User: The target is the SCP2 domain-containing protein from Acidithiobacillus.

Target sequence: MFKKMITAAILGLGLAGSTMAMAAAPAAAATSTAQAPAAAPAFMSSAWAQNLCIAWNNSPTLTEKLAGSWVKNNGGKGYKVMEISDSDMKSTPPVQLEIALKGGKAECIYGGPIKVTKLNYNHDYKMWATTHNWQHMGSPMIAMMWGDLNFKGPKMEAMENMGPFGAFLKLVKDVPATVPAP

Starting minibinder: DFFDDLFDEFEEYIAKDDKKSLEIALKFLEMLVAYFAKNQKDERKKEIYKRLKELREEAKKKL

The predicted pose of the binder on its target:
Amino acid sequence: MFKKMITAAILGLGLAGSTMAMAAAPAAAATSTAQAPAAAPAFMSSAWAQNLCIAWNNSPTLTEKLAGSWVKNNGGKGYKVMEISDSDMKSTPPVQLEIALKGGKAECIYGGPIKVTKLNYNHDYKMWATTHNWQHMGSPMIAMMWGDLNFKGPKMEAMENMGPFGAFLKLVKDVPATVPAP
Amino acid sequence: DFFDDLFDEFEEYIAKDDKKSLEIALKFLEMLVAYFAKNQKDERKKEIYKRLKELREEAKKKL
């Protein structure tokens, strides 16, 4: 279920459509480019952020374990903002998720480009790291402590929720993405 | 600096001086002290360790 939704979101971007020219005759087309999946969105793109938001909603660890005080600590806005970026990708702006309490769960209700221009770090999060670190971070606590993950936001709240925070970092690694070559 | 901000948050929790806030602060201070007891080879890590122990004692005194 979880992986199928991610795949469907990627296909929804229409990337495969441009390569369907290969529906040519079977003759020399013996080089069927066999149903290769559509290319994944660029890492930290708006489309990738939308897929991350979908992946959030398919994670019981995130949606159920963050549904209490974590999501309710939102300054009265009704949602928390999680903004992320890749420090190696200087020309790629950050992306944002908005997480709200819906139906007793901490649901992602937005994933895409910057929408909230002023974050309040009493309840909102801003995180950034190199491409390498995004792909290889283990423990969120260790990553924050040693600077592998740069972090603004309520640190005690994050520490109280290390399990879900770790699950989030895993989704950032696992949601399919194309990473530009250096 | 992550640790300077973290120390400020610990001080805020301790300053609330209520049982729940003190217990939360102490829980994480004990974990961090145990970690840095084994990880203090450079001067910055030694300073972090010393500061964490001071905050832990402040929390214990009020609890």

Reply: The structures and outcomes discussed here all come from a computer model, and none has been verified by measurement.

User: What does glycine in place of Asp5, in the binder's first helix, do?

Reply: It is predicted to strengthen binding greatly, and the variant becomes the current lead. Asp5 lies against target Lys155 and forms a salt bridge with it, whereas glycine only grazes that lysine. Binder Met31 also loses contact with target Met141. These losses don't explain the gain, but the salt bridge appears dispensable.

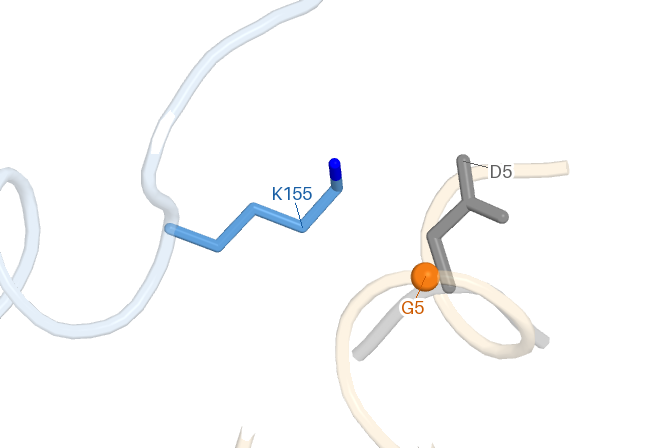
Glycine in place of Asp5 near target Lys155, with the old side chain gray, the new residue orange and the target blue. Throughout, dashed lines are the polar contacts of just the one model drawn; a bond that most other predictions lack is treated as absent in the text.

User: What about leucine in place of Phe3, in the same helix?

Reply: Predicted binding is sharply reduced, so the swap is dropped. Phe3 rests against target Met145, and with leucine the model finds no reliable placement for the binder. Leucine is also hydrophobic, but may lack the broad ring face that suits a methionine.

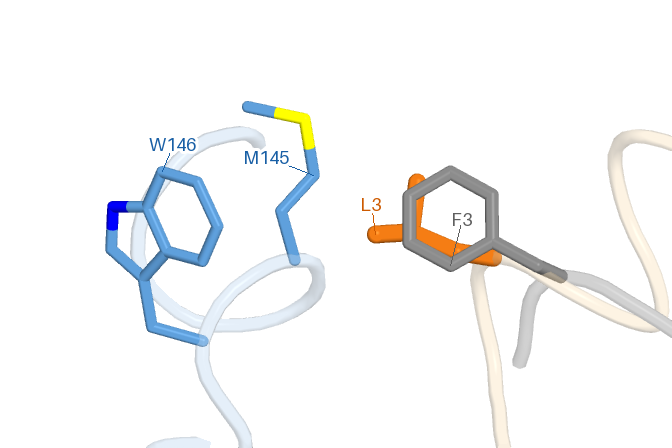
Leucine in place of Phe3, with target Met145 and Trp146.

User: And tryptophan in place of Phe3, with phenylalanine in place of Leu6?

Reply: The pair ranks far lower and is set aside. In the current lead, Phe3 meets target Met145, while Leu6 lies against target Lys155 and Met156. The variant has no dependable bound arrangement. Two larger side chains may crowd the interface, though neither can be blamed individually.

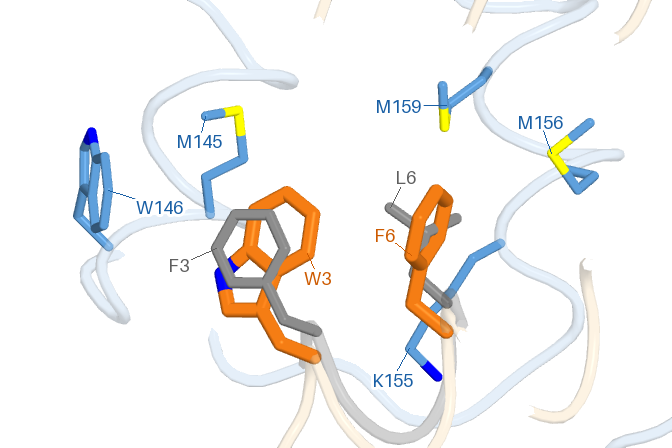
Tryptophan in place of Phe3 and phenylalanine in place of Leu6, overlaid on the earlier pose with target Met145, Trp146, Lys155, Met156 and Met159.

User: How does tyrosine in place of Phe2 fare?

Reply: It underperforms badly in silico, so Phe2 stays. That ring nestles among target Met144, Met145 and Lys155, and with tyrosine the binder's position becomes uncertain. The only addition is a hydroxyl, which may be hard to accommodate in such greasy surroundings.

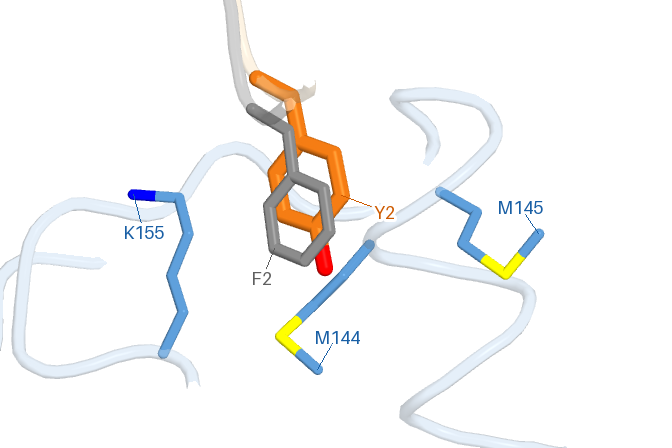
Tyrosine in place of Phe2, with target Met144, Met145 and Lys155.

User: In the second helix, what does leucine in place of Phe28 do?

Reply: Predicted affinity increases, making this the current lead. Leucine keeps the ring's partners, target Met156, Met159 and Glu160. Meanwhile, binder Met31 regains target Met141 and binder Leu32 reaches target Met159. The smaller side chain may let the helix settle closer.

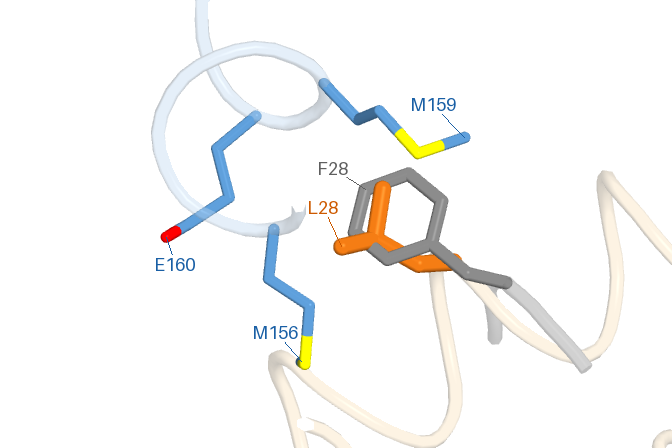
Leucine in place of Phe28, with target Met156, Met159 and Glu160.

User: What about arginine in place of Lys27, with asparagine in place of Leu28?

Reply: This step ranks higher, and both swaps join the current lead. Lys27 has no lasting target contact, but arginine forms a salt bridge with target Glu160. Asn28 still touches target Met156 and Met159, and hydrogen-bonds to Glu160 where leucine only lay against it. Binder Ile24 gains contact with Met156, while binder Glu9 stops packing against it. Polar partners plausibly suit the glutamate, though the two swaps share the credit.

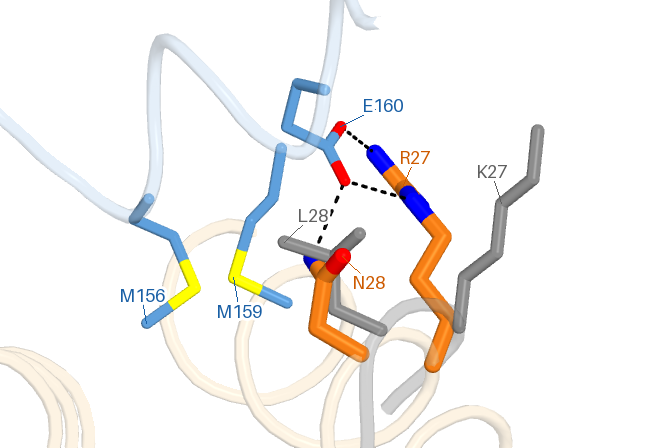
Arginine in place of Lys27 and asparagine in place of Leu28, with target Met156, Met159 and Glu160.

User: And serine in place of Arg27?

Reply: That is predicted to weaken binding greatly, so arginine stays. Serine is short and uncharged, and the salt bridge to target Glu160 disappears, along with binder Ile24's contact with target Met156. This suggests that the arginine helps hold the second helix in place.

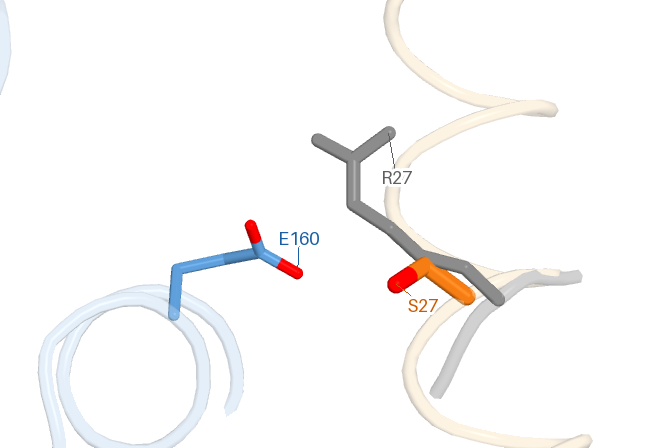
Serine in place of Arg27, with target Glu160.

User: What happens with glutamate in place of Gly5 and, in the second helix, threonine in place of Ser21?

Reply: Predicted binding is essentially unchanged, and neither swap is kept. Where glycine hardly reaches the target, Glu5 lies against target Lys155 and forms salt bridges with it and target Lys152. Neither residue at position 21 makes a steady contact. Target Met156 regains binder Glu9 but loses Ile24. The new charge pairs may be too exposed to water to add much.

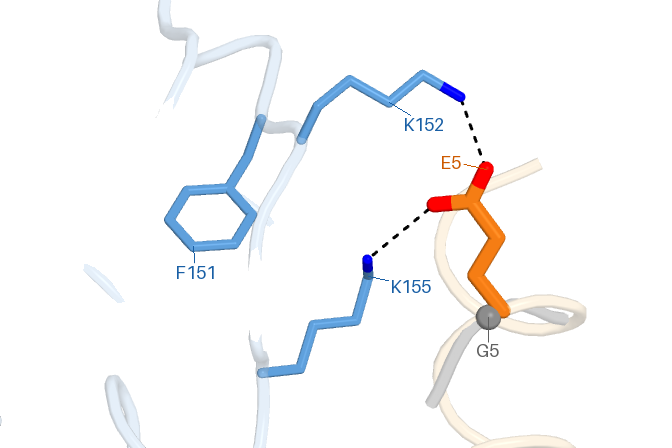
Glutamate in place of Gly5, with target Phe151, Lys152 and Lys155.

User: In the third helix, what about isoleucine in place of Lys45?

Reply: Predicted affinity decreases steeply, so Lys45 stays. Lysine lies against target Trp146, where its long chain and positive charge can suit an aromatic face. The shorter, branched isoleucine touches target Met145 instead, and the binder shifts. Binder Phe2 trades Met145 for target Phe151 and Met159, binder Phe3 gains target Met141, and binder Ile24 leaves target Met156 and Glu160. The new contacts apparently don't make up for the old.

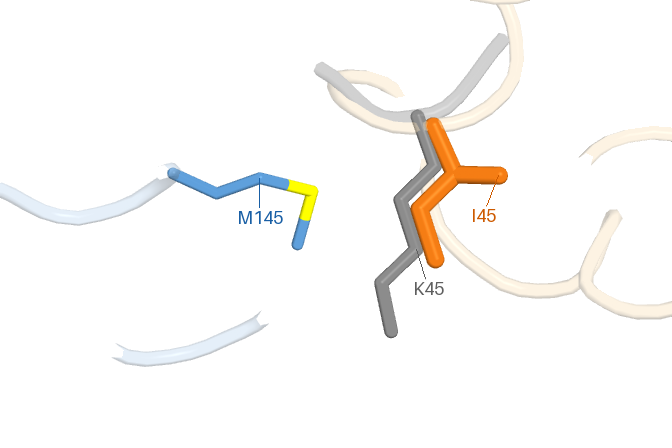
Isoleucine in place of Lys45 near target Met145, with the old binder overlaid on the variant's pose.

User: How does serine in place of Ile24, in the second helix, compare?

Reply: It ranks far lower and is discarded. Ile24 covers target Met156 and Glu160, while serine offers only a hydrogen bond to Glu160. Binder Met31 gains target Met159 and binder Ile48 gains target Trp146, yet the lost nonpolar bulk seems to matter more.

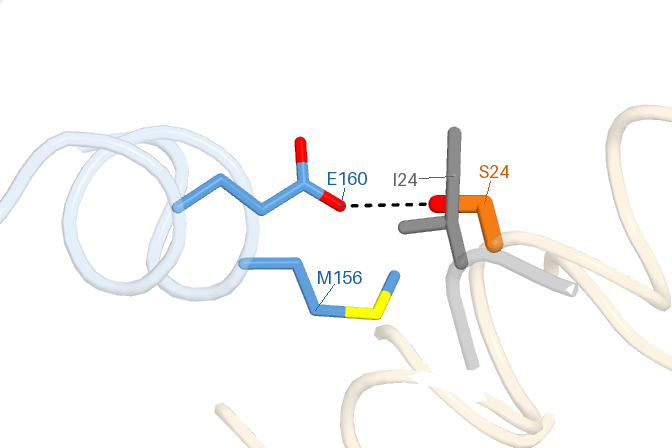
Serine in place of Ile24, with target Met156 and Glu160.

User: And phenylalanine in place of Tyr35 in that helix, with histidine in place of Asn39 in the following loop?

Reply: The variant ranks about level, so the current lead stands. Tyr35 touches target Ile142 and Met145, while phenylalanine touches Met145 and target Trp146. His39 just brushes Trp146, where asparagine has no regular contact. The tyrosine's hydroxyl looks optional, at least in this pairing.

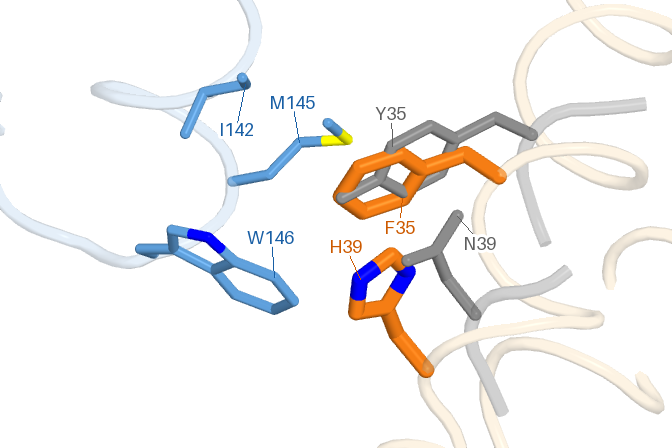
Phenylalanine in place of Tyr35 and histidine in place of Asn39, with target Ile142, Met145 and Trp146.

User: What about glutamate in place of Gly5, combined with isoleucine in place of Lys45?

Reply: Predicted binding is greatly reduced, and both are dropped. Glu5 forms a salt bridge with target Lys155, but position 45 again trades target Trp146 for Met145. The binder shifts, and its Glu9 loses target Pro154. Isoleucine alone gives a similar shift and outcome, so it is the likely cause.

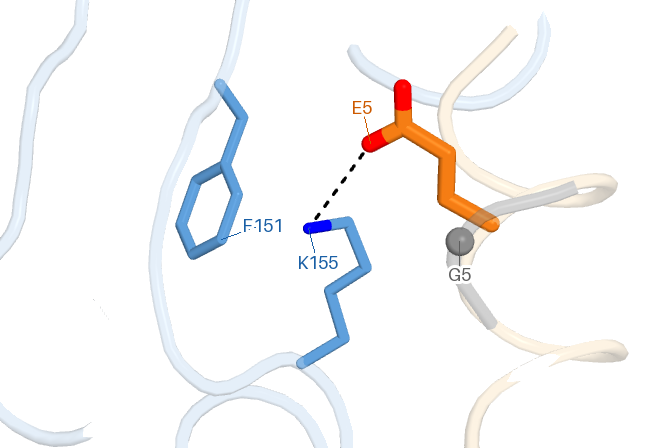
Glutamate in place of Gly5, with target Phe151 and Lys155.

User: What does tyrosine in place of Phe10, in the first helix, do?

Reply: It is predicted to weaken binding markedly, so Phe10 stays. Both rings touch target Met156, but with tyrosine the binder slides. Its Phe2 moves from target Met145 to Phe151 and Met159, and its Ile24 loses Met156 and target Glu160. The hydroxyl may not fit the original arrangement.

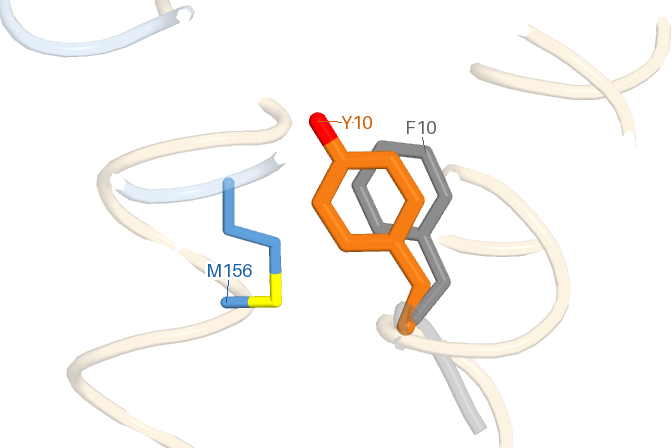
Tyrosine in place of Phe10, with target Met156.

User: And tyrosine in place of Phe2, with lysine in place of Glu9?

Reply: The pair underperforms heavily in silico and is not kept. The binder docks differently. Position 2 leaves target Met141, Met144, Met145 and Lys155 for Pro140, Met162 and a backbone hydrogen bond to Ser139. Glu9 lies against target Pro154 and Lys155 and hydrogen-bonds to the backbone of Lys155 and Met156, whereas Lys9 ends up on target Trp146. Lysine cannot accept such bonds, but Tyr2 already ranks poorly alone, so the charge reversal's share is unclear.

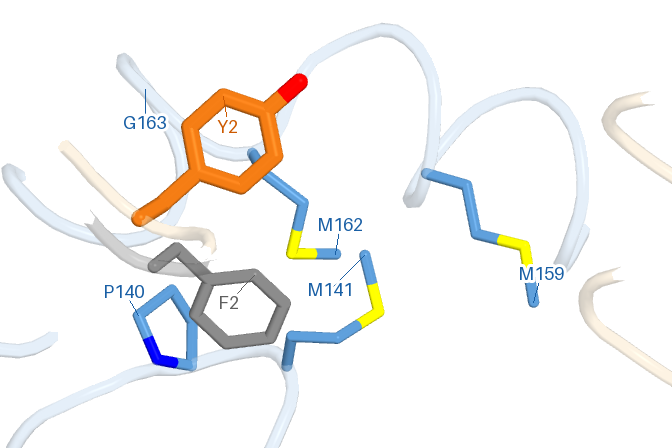
Tyrosine in place of Phe2 near target Pro140, Met141, Met159 and Met162, with the old binder overlaid on the variant's pose.

User: How about histidine in place of Asn39, with isoleucine in place of Lys45?

Reply: Predicted affinity decreases sharply, leaving the current lead in place. Neither residue at position 39 holds a target contact, and position 45 once more moves from target Trp146 to Met145. The binder shifts, pulling its Ile24 off target Met156 and Glu160. This resembles isoleucine alone, which again points to the loss of Lys45.

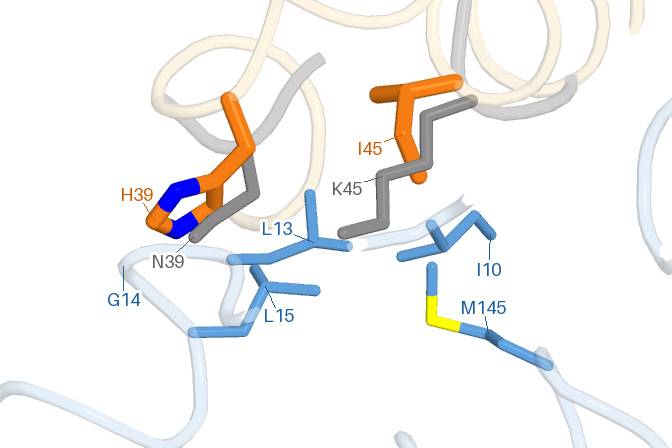
Histidine in place of Asn39 and isoleucine in place of Lys45 near target Ile10, Leu13, Leu15 and Met145, with the old binder overlaid on the variant's pose.

User: What about threonine in place of Leu6 and, in the second helix, leucine in place of Met31?

Reply: This step ranks far lower, and neither swap is adopted. Leu6 rests against target Lys155 and Met159, while Met31 only skims Met159. The model cannot place the variant with confidence. A small polar residue might leave a gap at position 6, but the swaps' effects can't be separated.

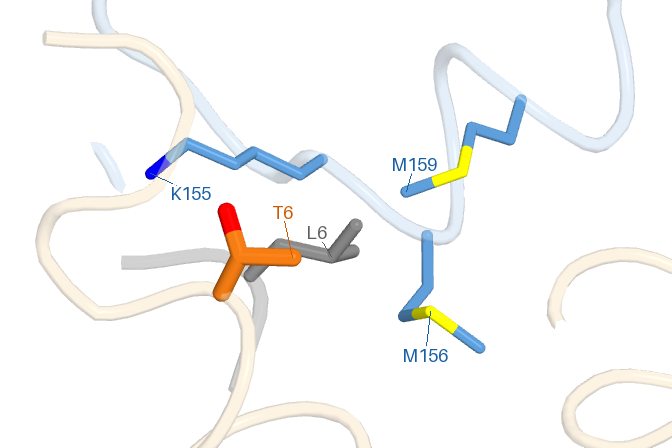
Threonine in place of Leu6, with target Lys155, Met156 and Met159.

User: Which design is best overall, and what does this target want?

Reply: The best has glycine in place of Asp5, arginine in place of Lys27 and asparagine in place of Phe28. It far outperforms the start in silico, with a confidently modelled interface.

Its sequence: DFFDGLFDEFEEYIAKDDKKSLEIALRNLEMLVAYFAKNQKDERKKEIYKRLKELREEAKKKL

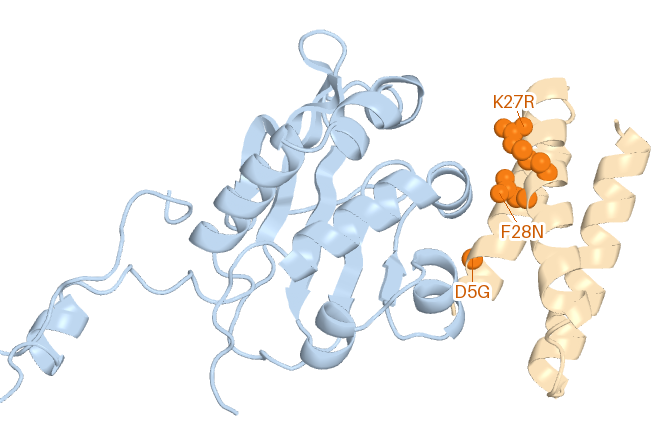
The final complex, with the target pale blue, the binder pale orange and the side chains that differ from the start as orange spheres.

The predictions favor hydrophobic cover for the target's methionine-rich surface: phenylalanine at binder positions 2 and 3 around target Met145, Leu6 against target Lys155 and Met159, and Phe10 and Ile24 against target Met156. Binder Tyr13, Leu32 and Phe36 add to that cover but are never varied, and position 35 appears to accept either tyrosine or phenylalanine.

They also favor specific polar partners: binder Arg27 and Asn28 for target Glu160, Glu9 for the backbone of target Lys155 and Met156, and Lys45 against target Trp146. Glycine suffices at position 5, where salt bridges bring no evident benefit.

They disfavor tyrosine at binder position 2 or 10, leucine at 3, serine at 24 or 27, isoleucine at 45, and enlarging 3 and 6 together.